The starting design is a nanobody that sits with all three CDR loops against lipoprotein NlpC from Gammaproteobacteria.

The target's sequence: MNVPLSSSPSFTNVYKEWKGTPYKLGGTTQKGIDCSAFVQVGFADVLNMQLPRTTAEQARKGKWVDIKALKKGDLVFFKTGRRLRHVGIYMGNSEFLHASTSQGVMISNLKNPYWQRTYWQARRITP

The starting nanobody: QVQLVESGGGLVQPGRSLRLSCAASGYNIRFAPLAWYRQAPGKQRELVASINYLDETDYADSVKGRFTISRDNGKNTVYLQMNSLKPEDTAVYYCNVPELNYWGQGTQVTVSS

The two are predicted to dock like this:
Amino acid sequence: MNVPLSSSPSFTNVYKEWKGTPYKLGGTTQKGIDCSAFVQVGFADVLNMQLPRTTAEQARKGKWVDIKALKKGDLVFFKTGRRLRHVGIYMGNSEFLHASTSQGVMISNLKNPYWQRTYWQARRITP
Amino acid sequence: QVQLVESGGGLVQPGRSLRLSCAASGYNIRFAPLAWYRQAPGKQRELVASINYLDETDYADSVKGRFTISRDNGKNTVYLQMNSLKPEDTAVYYCNVPELNYWGQGTQVTVSS
């Protein structure tokens, strides 16, 4: 009988656990989660770090990182409207892990024209 | 499978109105960013209007005040109301789901005397 092994914390494992979780503004659970809460989950699980609750506060943490210098675990931020900001976790290879408003928790690509057009900044958070 | 089907295009005289529709299937437009693009002969495709998940809208300068993007979540349909049409609005109009980079086949709008 194959029993699932307890996995080490990683952003890939966070994705496997949360994939498809629907978006819910203000949500914090697998019944619905927003973009900044999902980043909090990832950082708590993988890095044992507490991040601020809101995208705006997260966008001021850590050090600024040039898009050409992105590394796995960096936060990527987007301006998706006049009052809308969005955040995800960079996974390497132009991919980022996030809670999409329409698709829930998924991996998207920075080379997609929409994500290129809305890209704002990146931040590296260190203990 | 996601399908986007545009309709409502046609030949109209300057100053008239058209309403374009984009019916989505296999994709729920509720809470999705949505956009209309157009492509005139010999030109690159350009963004005309967009709407985000909180219904904030944005428009190309050339269409502000004349065009309105909206959605009807119950019909899973996005619209472009085009008023005061000008010859320079002549183009194929495309419905777009930006997050997934999906496109409809387009509908022709021709504004001519």

Residues are numbered sequentially along each chain, not by an antibody scheme. In CDR1, Tyr27 hydrogen-bonds to the target's Ser102, and the backbone of Phe31 to its Thr101. In CDR2, Asn52, Tyr53 and Leu54 gather around the target's Leu84, while Glu56 and Thr57 make polar contacts with the loop just before it. In CDR3, Pro98 and Glu99 rest against the target's Tyr114, and Glu99 also bonds to its Ser100 and Ser102. All structures and outcomes here come from comparing computed models, not from measurement.

If we begin with Y53F in CDR2, is binding increased, decreased or unchanged? Greatly decreased, the prediction says. Tyr53 lies against the target's Leu84 and Thr101, and with phenylalanine the nanobody cannot be placed reliably. Only a hydroxyl is removed, and the contacts do not explain so large a loss.

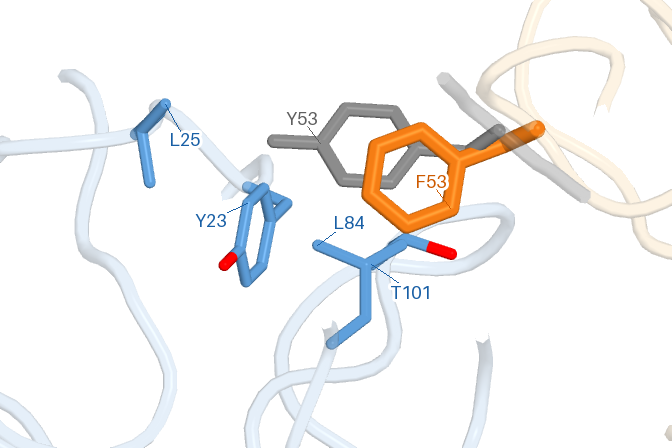
Y53F is shown with the old side chain in gray, the new one in orange, and the target's Tyr23, Leu25, Leu84 and Thr101 in blue. Dashes in these pictures mark polar contacts in a single prediction; only those that persist from model to model count as bonds in the text.

What is the predicted effect of Y53S? Negative, and strongly so. Serine keeps a hydroxyl but gives up the ring that reaches the target's Leu84 and Thr101. No convincing complex emerges, perhaps because so short a side chain cannot span the two.

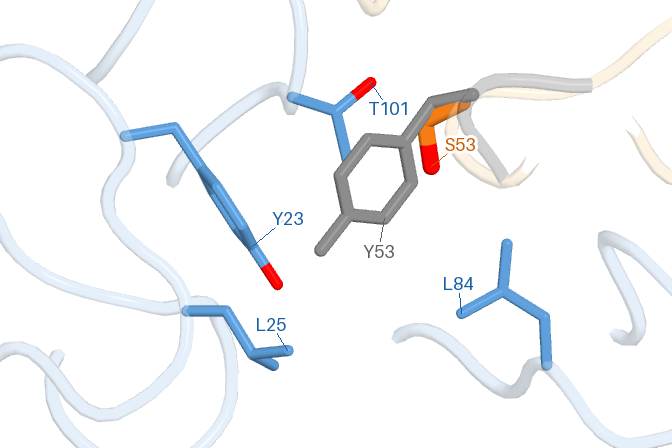
Y53S appears beside the target's Tyr23, Leu25, Leu84 and Thr101.

After L54F, one position along, does the nanobody bind more or less avidly? Far less avidly, by prediction. Leu54 makes a hydrophobic contact with the target's Leu84, whereas the variant has no dependable placement. A broad, rigid ring may fit poorly where the branched leucine sits.

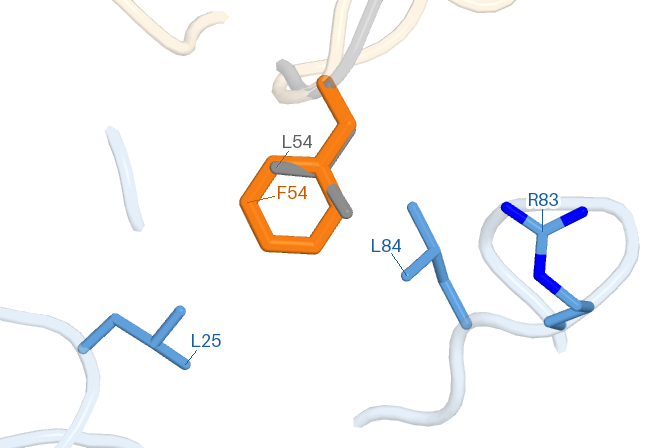
L54F is drawn with the target's Leu25, Arg83 and Leu84.

Would you class binding after Y53D as increased, decreased or unchanged? Sharply decreased in the model. A short, charged side chain replaces the ring lying on the target's Leu84 and Thr101, and the pose becomes uncertain. Aspartate probably offers too little nonpolar surface for that patch.

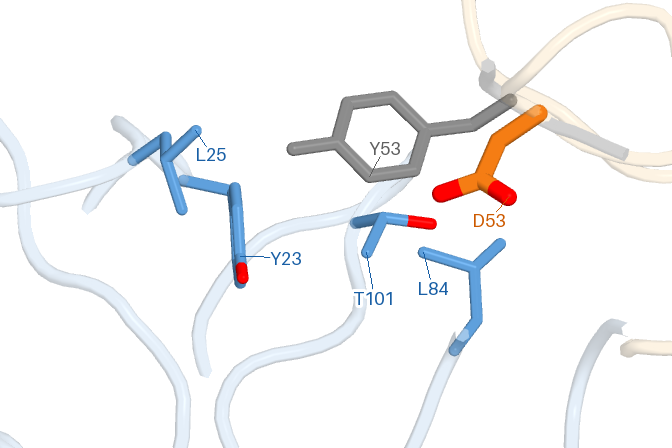
Y53D is seen among the target's Tyr23, Leu25, Leu84 and Thr101.

What word describes the effect of F31I in CDR1? Negative, with a large predicted loss. Phe31 bonds to the target's Thr101 through its backbone, which isoleucine could do in principle, yet no trustworthy arrangement results. Branching close to the backbone may disturb the loop, though the contacts cannot confirm this.

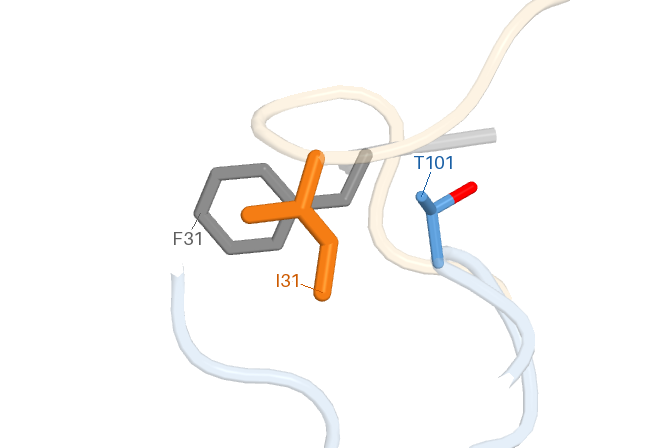
F31I is shown next to the target's Thr101.

Does N101M in CDR3 make the nanobody bind more or less avidly? Less avidly, the model suggests. The binder's Asn101 only grazes the target's Asn112 and Pro113, and methionine settles against both. The binder's Leu47 and Glu56 also gain contacts, but Glu99 loses its backbone hydrogen bond to the target's Asn112. The extra packing may not repay that disturbance, and the starting design remains the best design so far.

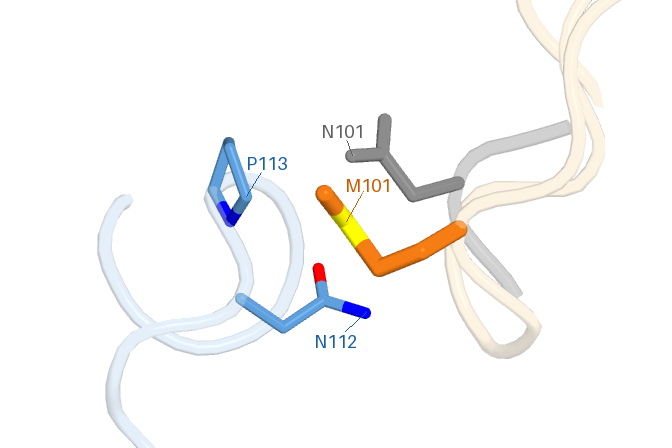
N101M appears with the target's Asn112 and Pro113.

With F31Q, is binding increased, decreased or unchanged? Predicted binding is increased. Glutamine keeps the backbone hydrogen bond to the target's Thr101, and its side chain adds a bond to that residue's backbone. The binder's Glu56 also gains a salt bridge with the target's Arg82. An amide plausibly suits this loop because it can pair with exposed backbone, and F31Q is carried forward.

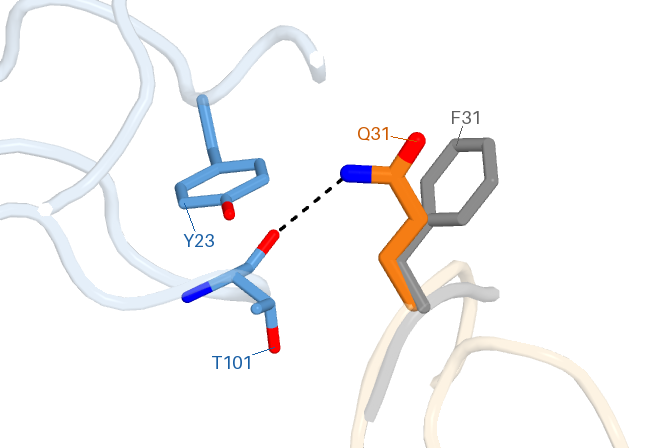
F31Q is drawn near the target's Tyr23 and Thr101.

What, is the expected effect of Q31K and Y53E together? Negative. Lys31 retains the backbone bond to the target's Thr101 but lacks glutamine's side-chain bond. Glu53 still meets the target's Leu84 and Thr101, but not its Tyr23, which Tyr53 touches in the best design so far. The binder's Asn52 gains a bond to the backbone of the target's Thr80, apparently too little to compensate. Either replacement could be responsible.

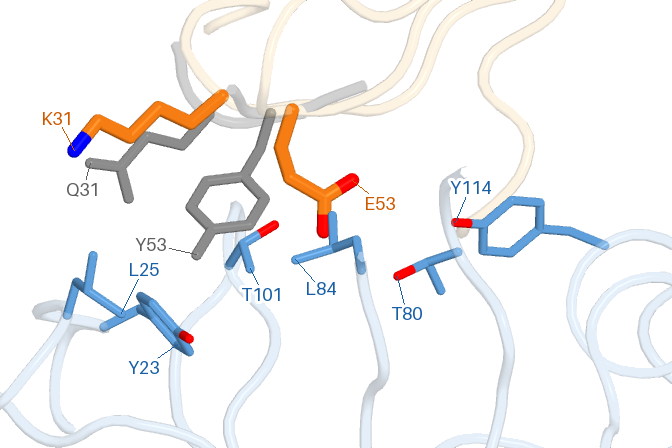
Y53E and Q31K are shown with target residues including Tyr23, Thr80, Leu84 and Thr101.

After E99Y in CDR3, is binding more or less avid? Much less avid, as modelled. Glu99 hydrogen-bonds to the target's Ser100 and Ser102, bonds through its backbone to Asn112, and lies against Tyr114 and Trp115. With tyrosine, no reliable complex is found. A bulky ring probably cannot stand in for a carboxylate that serves both serines.

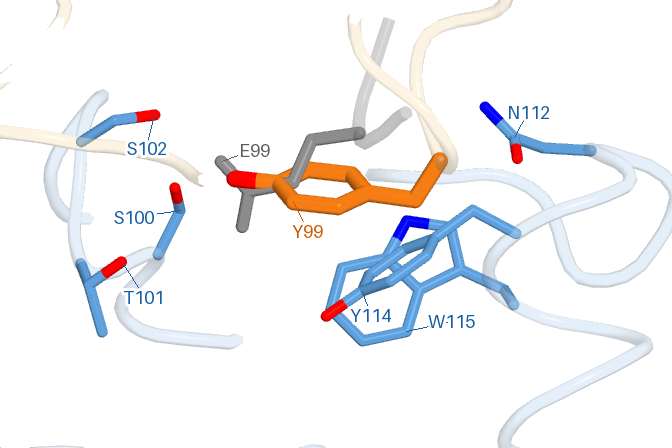
E99Y is laid onto the earlier design's pose, near the target's Ser100, Ser102, Asn112, Tyr114 and Trp115.

Does pairing Q31K with Y53D increase binding, decrease it or leave it unchanged? It greatly decreases computed binding. Lys31 keeps its backbone bond and leans on the target's Thr101, but the side-chain bond is gone. Asp53 touches Thr101 while losing the target's Tyr23 and Leu84, and the binder's Glu56 stops packing against Arg82. This pair differs from the previous one only at position 53, so the steeper loss suggests that aspartate's shorter reach matters.

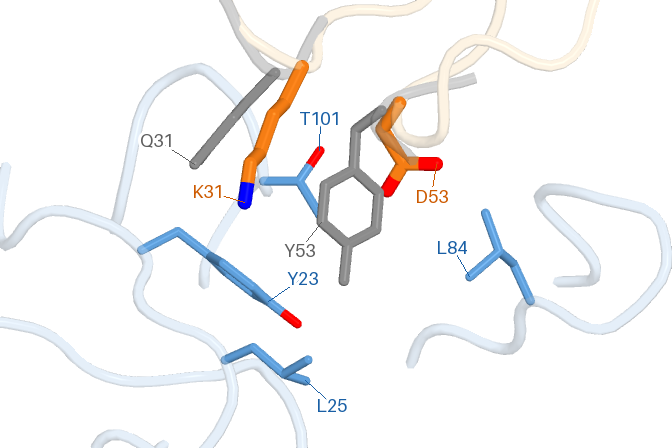
Y53D and Q31K appear beside the target's Tyr23, Leu25, Leu84 and Thr101.

How would you sum up N52T in CDR2 combined with L100M in CDR3? Positive, according to the prediction. Thr52 lies against the target's Leu84, as asparagine does. Leu100 only brushes the target's Met106 and Asn112, whereas the longer, more flexible Met100 rests on its Gln103. The binder's Asn101 loses contact with the target's Pro113. A better fit at either replaced position could explain the gain, and both replacements join the best design so far.

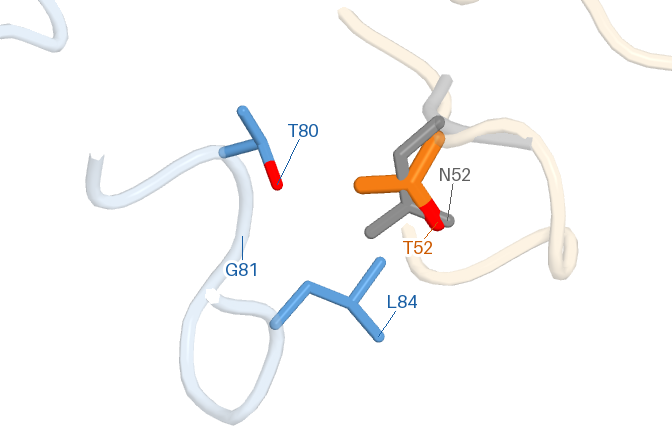
N52T is shown with the target's Thr80, Gly81 and Leu84.

If Q31F now restores the original phenylalanine, does the nanobody bind more or less avidly? Less avidly, in the model. The backbone bond to the target's Thr101 survives, but the side-chain bond disappears. This mirrors the earlier gain and supports the idea that the amide earns glutamine its place.

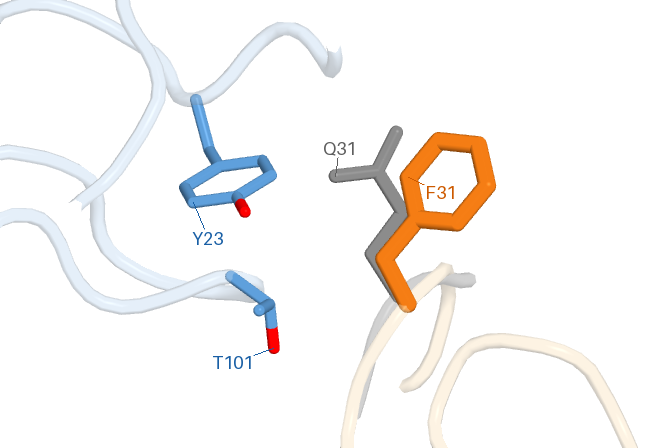
Q31F is seen beside the target's Tyr23 and Thr101.

When Y53F is made on the best design so far, is binding increased, decreased or unchanged? Predicted binding is about unchanged. Phenylalanine covers the target's Tyr23, Leu84 and Thr101 just as tyrosine does, and the binder's Gln31 gains a bond to the backbone of Tyr23. Compare the first round: the replacements adopted since may have steadied the interface enough to make the hydroxyl dispensable. With no clear gain, Tyr53 stays.

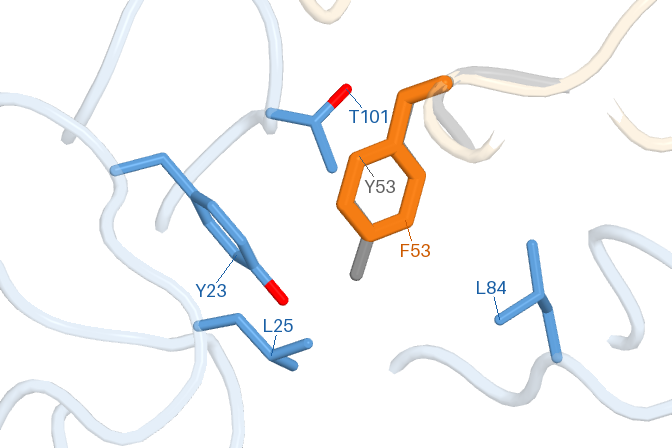
Y53F is drawn among the target's Tyr23, Leu25, Leu84 and Thr101.

What is the modelled effect of P98Y in CDR3? Negative, by a wide margin. Pro98 sits against Tyr114 in a target helix, and the variant finds no credible pose. Proline is compact and restricts the backbone, so tyrosine may crowd the site or loosen the loop that presents Glu99.

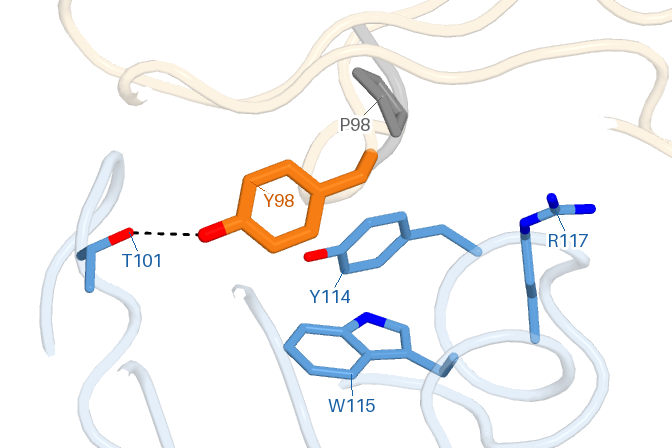
P98Y appears with the target's Thr101, Tyr114, Trp115 and Arg117.

After Y27Q in CDR1, is binding more or less avid? Apparently neither, as the prediction hardly moves. Position 27 trades a hydrogen bond to the target's Ser102 for one to its Gln103. The side chain of the binder's Gln31 switches from the target's backbone at Thr101 to that at Tyr23, while Glu56 gains contact with the target's Gly81 and Glu99 bonds to the backbone of Ser102. These exchanges seem to balance, and the replacement is not kept.

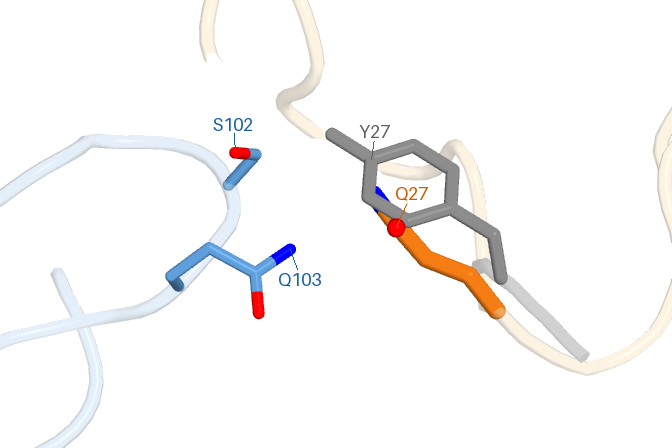
Y27Q is shown near the target's Ser102 and Gln103.

Taken alone, does Q31K leave binding increased, decreased or unchanged? Decreased, as computed. Lysine again keeps only the backbone bond to the target's Thr101, although the binder's Met100 picks up contact with the target's Met106. Lysine can donate hydrogen bonds, but its length and charge seem less suited to this spot than glutamine's amide. It may therefore account for part of the loss in both earlier pairs.

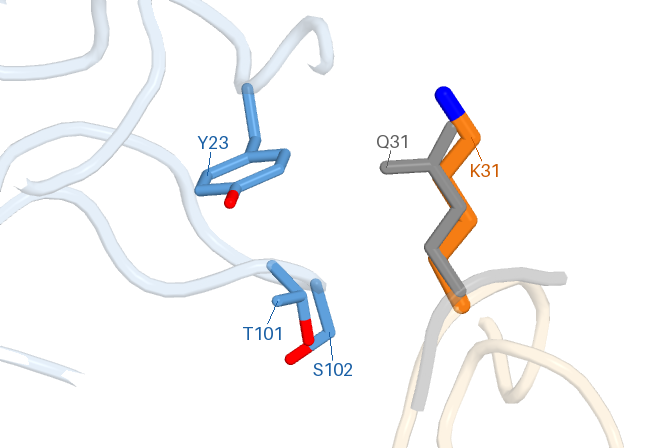
Q31K is drawn with the target's Tyr23, Thr101 and Ser102.

What word fits Y27F together with E99N? Negative, and the predicted drop is large. Both Tyr27 and Glu99 hydrogen-bond to the target's Ser102, and Glu99 also engages its Ser100, Asn112, Tyr114 and Trp115. Phenylalanine lacks the hydroxyl, and asparagine is shorter than glutamate and uncharged. The variant cannot be positioned with confidence, and this round alone cannot divide the blame.

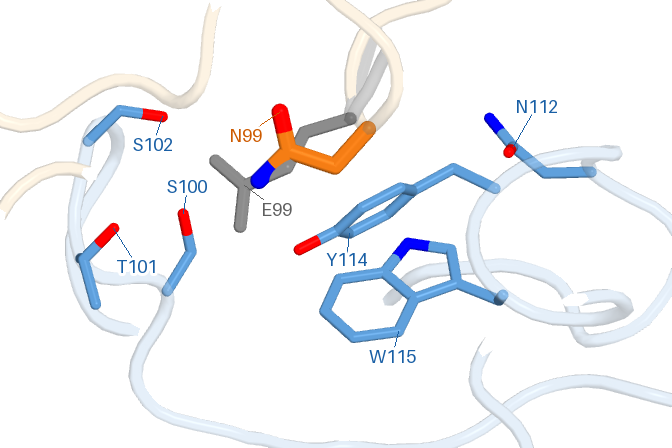
E99N is laid onto the earlier design's pose, beside the target's Ser100, Ser102, Asn112, Tyr114 and Trp115.

With Y27F by itself, does the nanobody bind more or less avidly? More avidly, the model suggests. Phe27 rests against the target's Ser102 instead of hydrogen-bonding to it. The binder's Glu99 gains a bond to that serine's backbone, Gln31 adds one to the backbone of the target's Tyr23, and Met100 reaches its Met106. Removing the hydroxyl may let the loops settle more snugly. Y27F is kept, and its result points to E99N as the likely cause of the preceding loss.

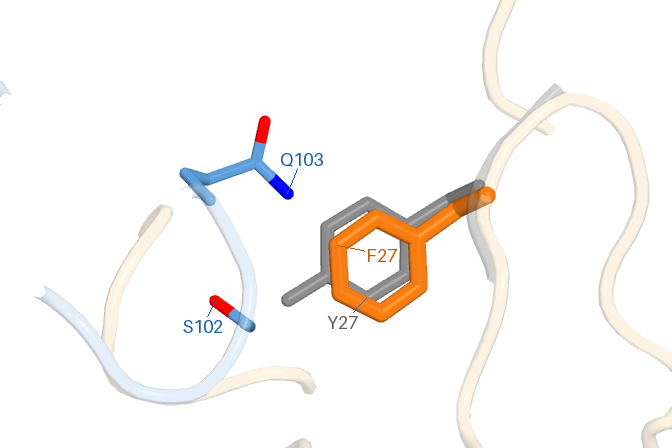
Y27F appears next to the target's Ser102 and Gln103.

The best design overall carries Y27F, F31Q, N52T and L100M. It is predicted to bind far better than the start, with a confidently modelled interface.

Its sequence: QVQLVESGGGLVQPGRSLRLSCAASGFNIRQAPLAWYRQAPGKQRELVASITYLDETDYADSVKGRFTISRDNGKNTVYLQMNSLKPEDTAVYYCNVPEMNYWGQGTQVTVSS

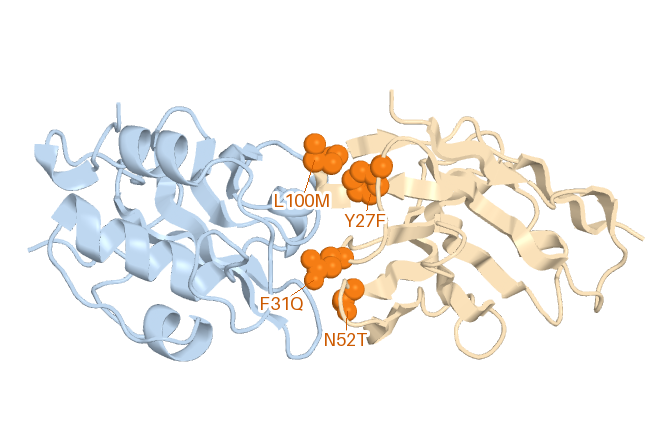
The whole final complex shows the target in pale blue and the binder in pale orange, with the side chains that differ from the start as orange spheres.

What does this target want from a binder? The predictions favor glutamate at binder position 99, bonding to the target's Ser100 and Ser102 while lying against Tyr114 and Trp115, with compact Pro98 beside it. They favor an aromatic ring at 53 across the target's Tyr23, Leu84 and Thr101, a glutamine amide at 31 to pair with target backbone, and phenylalanine at 27 against Ser102. Thr52 and Met100 are favored as a pair. The binder's Glu56 and Thr57 hold the target's Arg82, Pro33 meets its Tyr114, and framework Tyr37 bonds to its Arg117, though no round tests these positions.

The predictions argue against short or acidic side chains at 53, against isoleucine, phenylalanine or lysine at 31, and against large rings at 54, 98 and 99. Asparagine at 99 is probably best avoided too, as is methionine at 101, which adds packing but costs a neighboring backbone hydrogen bond.